Q: The target is PurS, a phosphoribosylformylglycinamidine synthase subunit from Alicyclobacillus: MKTFDVEVRVWLKPSVFDPQGHAVEQALHTLGFDGAQNVRIGKYMHLTVTGDTEEEARKSVEQMCERVLSNPVMETYAYELKETVV

The starting design is a 92-residue minibinder: MSREEYLRQVEQLVEFFKDMMRSEAEIMKEMLRDSPVNVAGVEEGLELFLEALEEAAEEKVKKGMSPEEIAEQLAKEAFKKFEKAFEKAKAQ

The predicted pose of the binder on its target:
């Protein structure tokens, strides 16, 4: 049983309109940051997972991303996984 | 894809954008808390966005658009309502 540190990034596919990013952009303009443009918002997550092998841990993380951490119709994800040294 | 699965996917897209904008509206109100006019503009804009999103989804379902096509377009028209309300509040 090994433990792995995982970083996950989730963001909207480029073709998907990002209303959150546009809203942030408007708030920035209201506060005087008029040069801010093309704001897009994503999610950054940290977690630990366990598995007997790195391959098993990667498969588990990929299932988490596809089933829970992202919406696969609208979003893309990427992750990095490294074994935690005790 | 069954009619039931299609409608479920569309509902999930709608709720995704609703949750996203609800969360962002709370952040915007905190960032702009020193201006009651801006805070009110965010609150009104959110309500208009949520209503417009439902209307846009119903229209796109009637047109038979795929979930992918709906995902790409759904929030754009609704965001114009948010934008208009927010800009109107600033102009006071």
């Amino acid at each position: 049983m090994k433990t792995f540190d995982v970083e996950v990034r989730v963001w909207l596919k480029p073709s998907v309109f990002d209303p959150q990013g546009h809203a942030v952009e408007q708030a920035l303009h209201t506060l005087g940051f008029d040069g801010a443009q093309n704001v897009r918002i994503g999610k950054y997550m940290h977690l630990t997972v366990t598995g007997d092998t790195e391959e098993e841990a990667r498969k588990s993380v990929e299932q988490m991303c596809e089933r829970v951490l992202s919406n696969p119709v609208m979003e893309t994800y990427a992750y990095e996984l490294k074994e935690t040294v005790v | 894809m069954s009619r039931e699965e299609y409608l479920r996917q569309v509902e999930q897209l709608v709720e995704f954008f609703k949750d996203m904008m609800r969360s962002e509206a709370e952040i915007m109100k905190e960032m702009l808390r020193d201006s009651p006019v801006n805070v009110a503009g965010v609150e009104e804009g959110l309500e208009l966005f949520l209503e417009a999103l439902e209307e846009a989804a119903e229209e796109k379902v009637k047109k038979g658009m795929s979930p992918e096509e709906i995902a790409e377009q759904l929030a754009k028209e609704a965001f114009k309502k948010f934008e208009k309300a927010f800009e109107k509040a600033k102009a006071q």

Where do they meet?

A: Mainly the binder's first and third helices cover a target helix, from Pro19 to Leu31, and loops bearing Phe17, Asn71 and Met74. All structures and outcomes here are computed, not measured.

Q: True or false: E24G would cost the binder some predicted binding.

A: False; it gains a great deal and becomes the reference. In helix 1, Glu24 hydrogen-bonds to target Gln20 and touches Val24, whereas glycine only grazes the target. Removing the side chain may let the helices settle together, since binder Ser23 and Ile27 now engage Gln20.

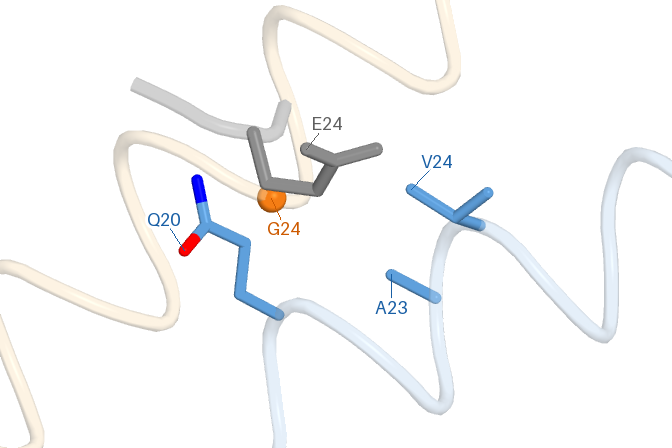
E24G beside target Gln20, Ala23 and Val24, with the old side chain gray, the new residue orange and the target blue. Each close-up shows one of several predicted models, with close polar atoms joined by dashes; some don't hold up in repeat predictions, and the text doesn't count them.

Q: Is F16D with F79M an upgrade over the reference?

A: No, it's a large predicted downgrade. Binder Phe16 lies against target Leu12, Asn71, Met74 and Glu75; aspartate keeps Met74 and hydrogen-bonds to Asn71. In helix 3, Phe79 covers target Phe17, Pro19, His22 and Ala23, while methionine reaches only Phe17. Losing either ring could be responsible.

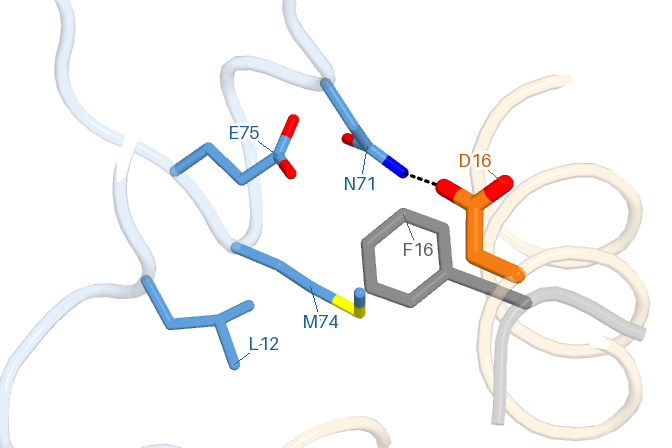
F16D beside target Leu12, Asn71, Met74 and Glu75.

Q: Is the effect of L32Y on predicted affinity enhancing, neutral or detrimental?

A: Strongly detrimental. Leu32, in helix 1, nestles against target Ala27, Thr30 and Leu31. The variant cannot be placed reliably, perhaps because tyrosine is too bulky for that patch.

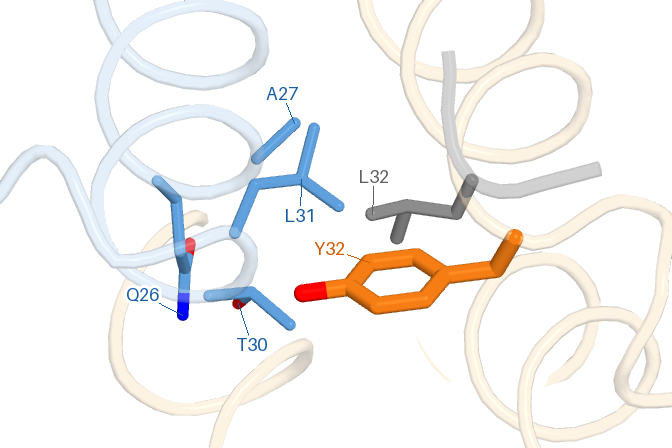
L32Y overlaid on the earlier pose, with target Gln26, Ala27, Thr30 and Leu31.

Q: Is binding lost with E83K?

A: Yes, predicted binding falls sharply, and the docking becomes uncertain. Glu83, in helix 3, only brushes target Gln26, so contacts don't explain this. The charge reversal may matter.

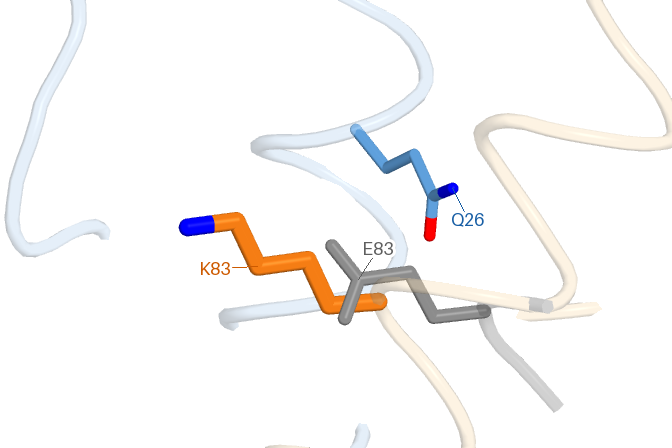
E83K overlaid on the earlier pose, with target Gln26.

Q: Does M20Q improve binding?

A: No, it's predicted to be roughly neutral, so Met20 stays. This helix 1 methionine touches target Leu12 and Pro19. Glutamine, similar in length, keeps Pro19 and trades Leu12 for target Gln20, apparently an even exchange.

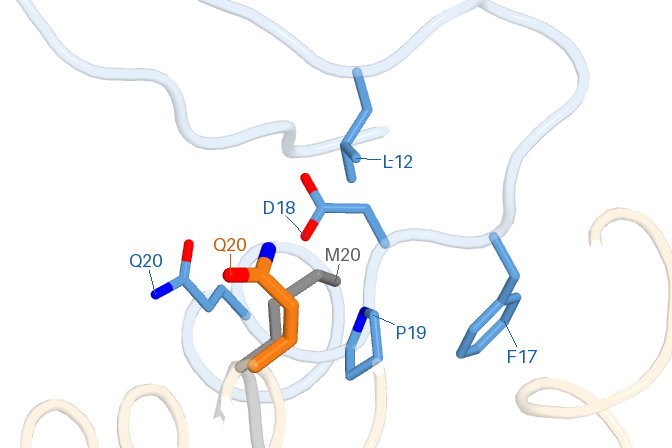
M20Q beside target Leu12, Pro19 and Gln20.

Q: True or false: I27T would weaken binding.

A: True, predicted binding drops steeply. Ile27, in helix 1, rests on target Gln20, and the variant has no dependable placement. Threonine, shorter and more polar, may cover that surface poorly.

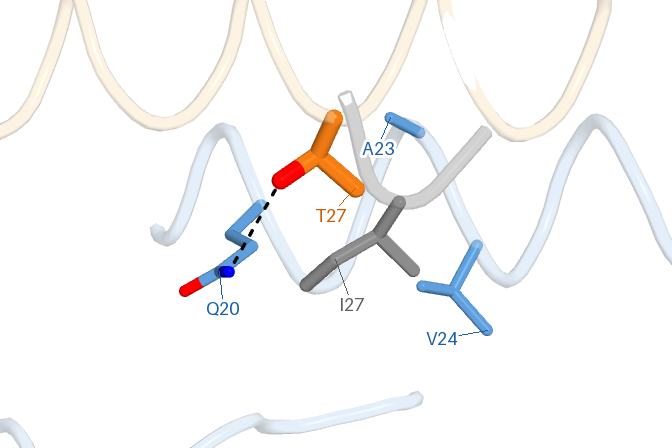
I27T beside target Gln20, Ala23 and Val24.

Q: Is F16I with V37N an upgrade?

A: Yes, a predicted upgrade, and both swaps enter the reference. Binder Ile16 keeps target Asn71 and Met74 but releases Leu12 and Glu75. In helix 2, Asn37 gives up valine's contact with target Thr30. Meanwhile, binder Leu13, Met20 and Met31 pick up target Val73, Gln20 and Leu31 respectively, though other contacts lapse. Helix 1 may sit better, but neither swap can take sole credit.

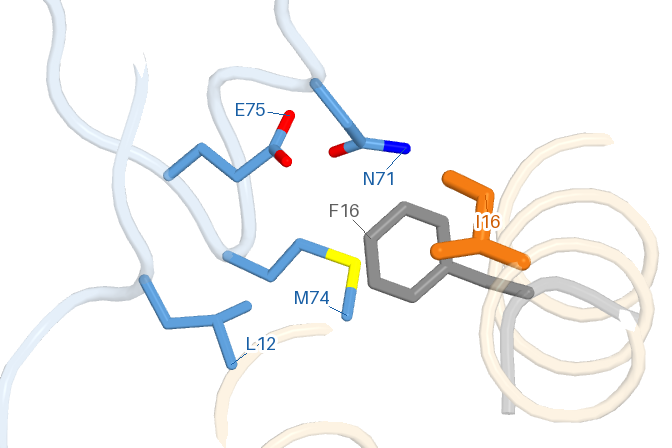
F16I beside target Leu12, Asn71, Met74 and Glu75.

Q: How would you classify M31I: enhancing, neutral or detrimental?

A: Neutral in the predictions, so the reference stands. Met31, in helix 1, meets target Ala27, Leu28 and Leu31. Isoleucine loses Leu28 but seems to preserve enough hydrophobic contact.

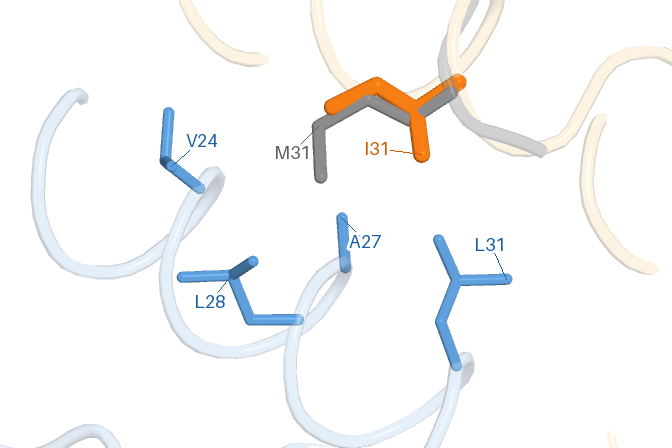
M31I beside target Val24, Ala27, Leu28 and Leu31.

Q: Is binding lost in the round pairing N38F with A71E?

A: Yes, modelled binding declines. In helix 2, Phe38 leans on target Thr30, which asparagine scarcely reaches. In helix 3, Ala71 skims target Val16, Val73 and Met74, while glutamate presses on Val16. A charge beside that hydrophobic patch may be costly, and binder Leu13 and Ile16 lose loop contacts, but the swaps aren't separated.

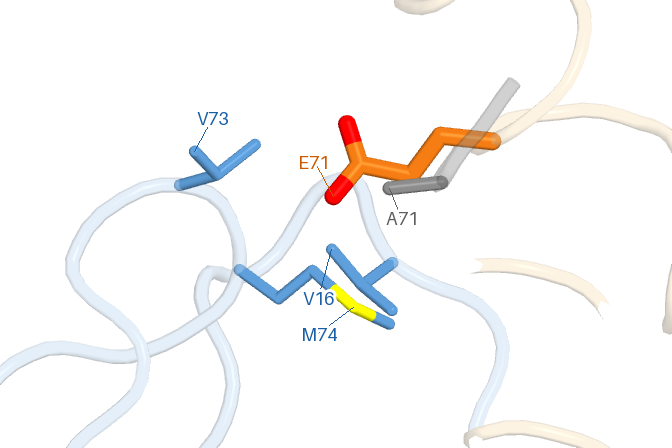
A71E beside target Val16, Val73 and Met74.

Q: Does M28K improve binding?

A: No, it makes predicted binding much worse. Met28, in helix 1, lies across target Ala23 and Ala27. Their methyl groups cannot compensate a charge, which may be why the lysine variant finds no clear fit.

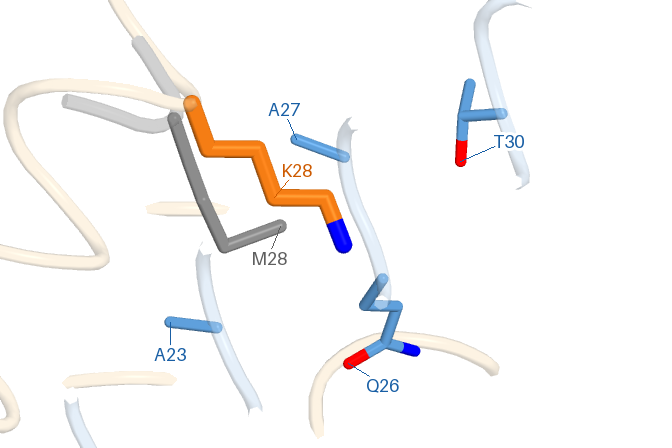
M28K overlaid on the earlier pose, with target Ala23, Gln26, Ala27 and Thr30.

Q: True or false: M20W with F79W would cost some binding.

A: True, and the predicted loss is large. Binder Trp20 gains target Met74 but drops Asp18, while Trp79 loses phenylalanine's contact with target Pro19. Binder Leu13 and Glu68 also leave target Val73. Either bigger ring might wedge the surfaces apart.

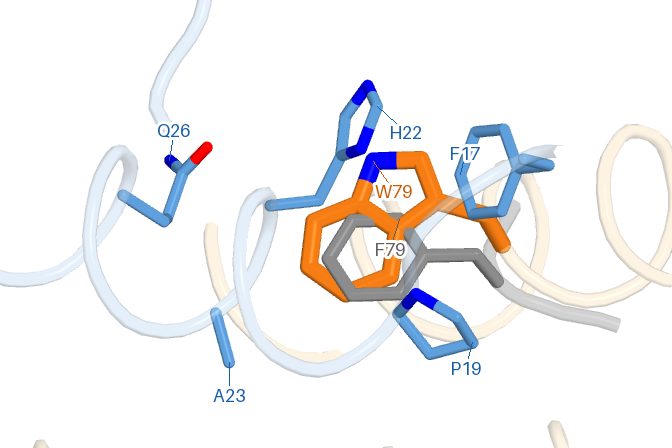
F79W beside target Phe17, Pro19, His22, Ala23 and Gln26.

Q: Is A75M with E83D an upgrade?

A: No, a steep predicted downgrade. In helix 3, Ala75 sits against target Pro19. Methionine adds target Phe17, and Asp83 gains a hydrogen bond to target His22. Yet binder Ile16, Phe17 and Met20 all lose contacts. Crowding near Pro19 is plausible, though the shorter acid could also contribute.

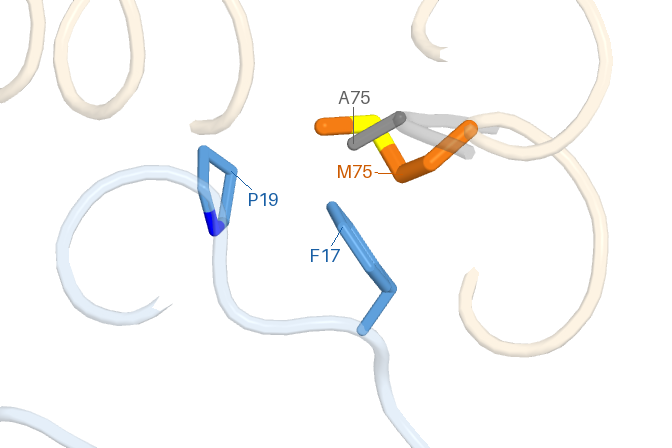
A75M beside target Phe17 and Pro19.

Q: Classify L13A with E83Q: enhancing, neutral or detrimental?

A: Highly detrimental to predicted affinity, leaving no trustworthy arrangement. Leu13, in helix 1, covers target Val73 and Met74, which alanine is probably too short to do. But Glu83 also loses its charge, so the blame is uncertain.

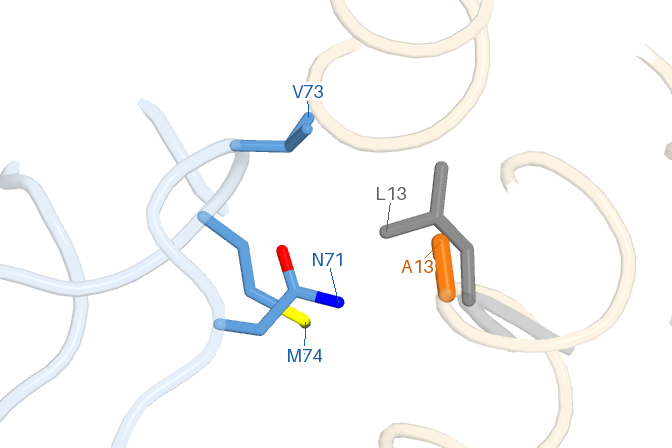
L13A overlaid on the earlier pose, with target Asn71, Val73 and Met74.

Q: Is binding lost with S23K?

A: Yes, computed binding declines greatly. Ser23, in helix 1, hydrogen-bonds to target Gln20. The variant's placement is unresolved, but lysine may be too long to reproduce that close pairing.

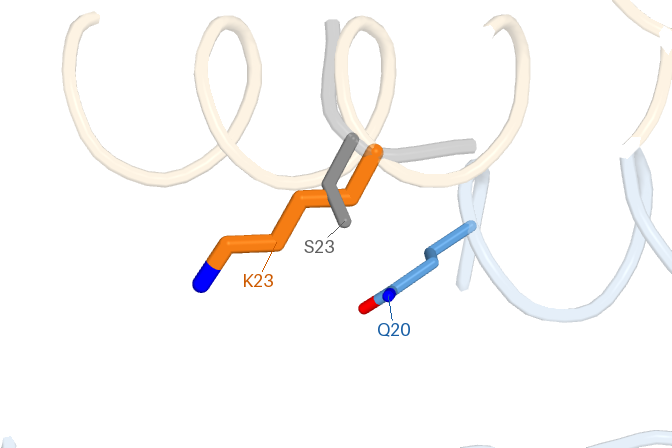
S23K overlaid on the earlier pose, with target Gln20.

Q: Does I16Q improve binding?

A: Yes, predicted binding improves, making this the reference. Like isoleucine, binder Gln16 touches target Met74, but it also hydrogen-bonds to Asn71 and Glu75. Its neutral amide can both donate and accept hydrogen bonds, which likely suits this partly polar spot.

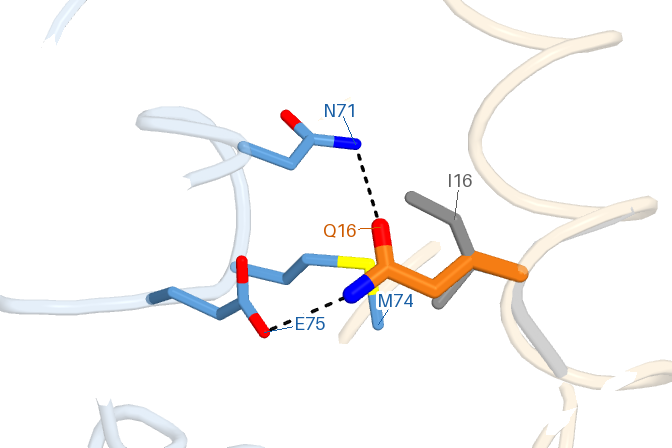
I16Q beside target Asn71, Met74 and Glu75.

Q: True or false: Q9N with M20L would cost some binding.

A: False; predicted binding is retained, and the reference is unchanged. In helix 1, Asn9 loses only glutamine's glancing contact with target Val73. Binder Leu20 stays hydrophobic, keeping target Leu12 and Pro19 while exchanging Asp18 for Gln20.

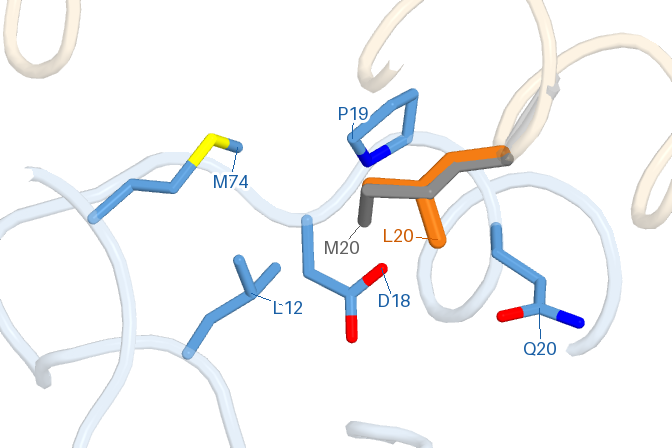
M20L beside target Leu12, Asp18, Pro19, Gln20 and Met74.

Q: Which design ranks highest overall?

A: The one carrying E24G, V37N and F16Q, predicted to bind far better than the start: MSREEYLRQVEQLVEQFKDMMRSGAEIMKEMLRDSPNNVAGVEEGLELFLEALEEAAEEKVKKGMSPEEIAEQLAKEAFKKFEKAFEKAKAQ

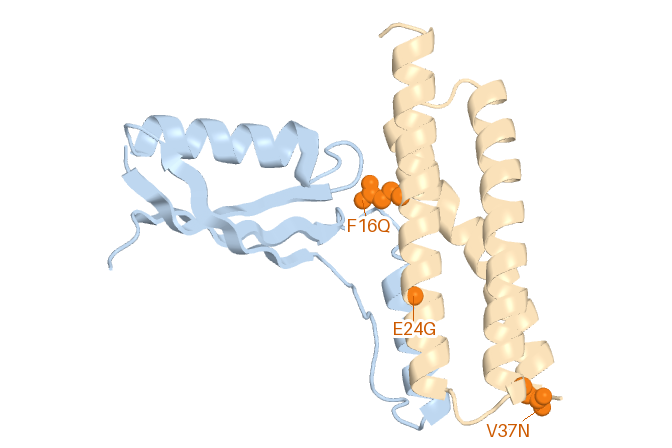
The final complex, with the target pale blue, the binder pale orange and side chains that differ from the start as orange spheres.

Q: What does this target want from a binder?

A: Along the target helix, the predictions favor a close fit: binder Gly24 leaving room, Ser23 hydrogen-bonding to target Gln20, and hydrophobic binder residues Ile27, Met28 and Leu32. Around target Pro19, the best design keeps its own Phe17, a small Ala75 and an aromatic Phe79. Near target Met74, it pairs a hydrophobic Leu13 with a hydrogen-bonding Gln16. Binder positions 20 and 31 tolerate similarly sized replacements.

The predictions disfavor lysine at binder positions 23, 28 and 83, threonine at 27 and tyrosine at 32. Acids at 16 or 71, extra bulk at 75, shrinking Leu13 and replacing Phe79 also look risky, though that evidence comes only from paired swaps.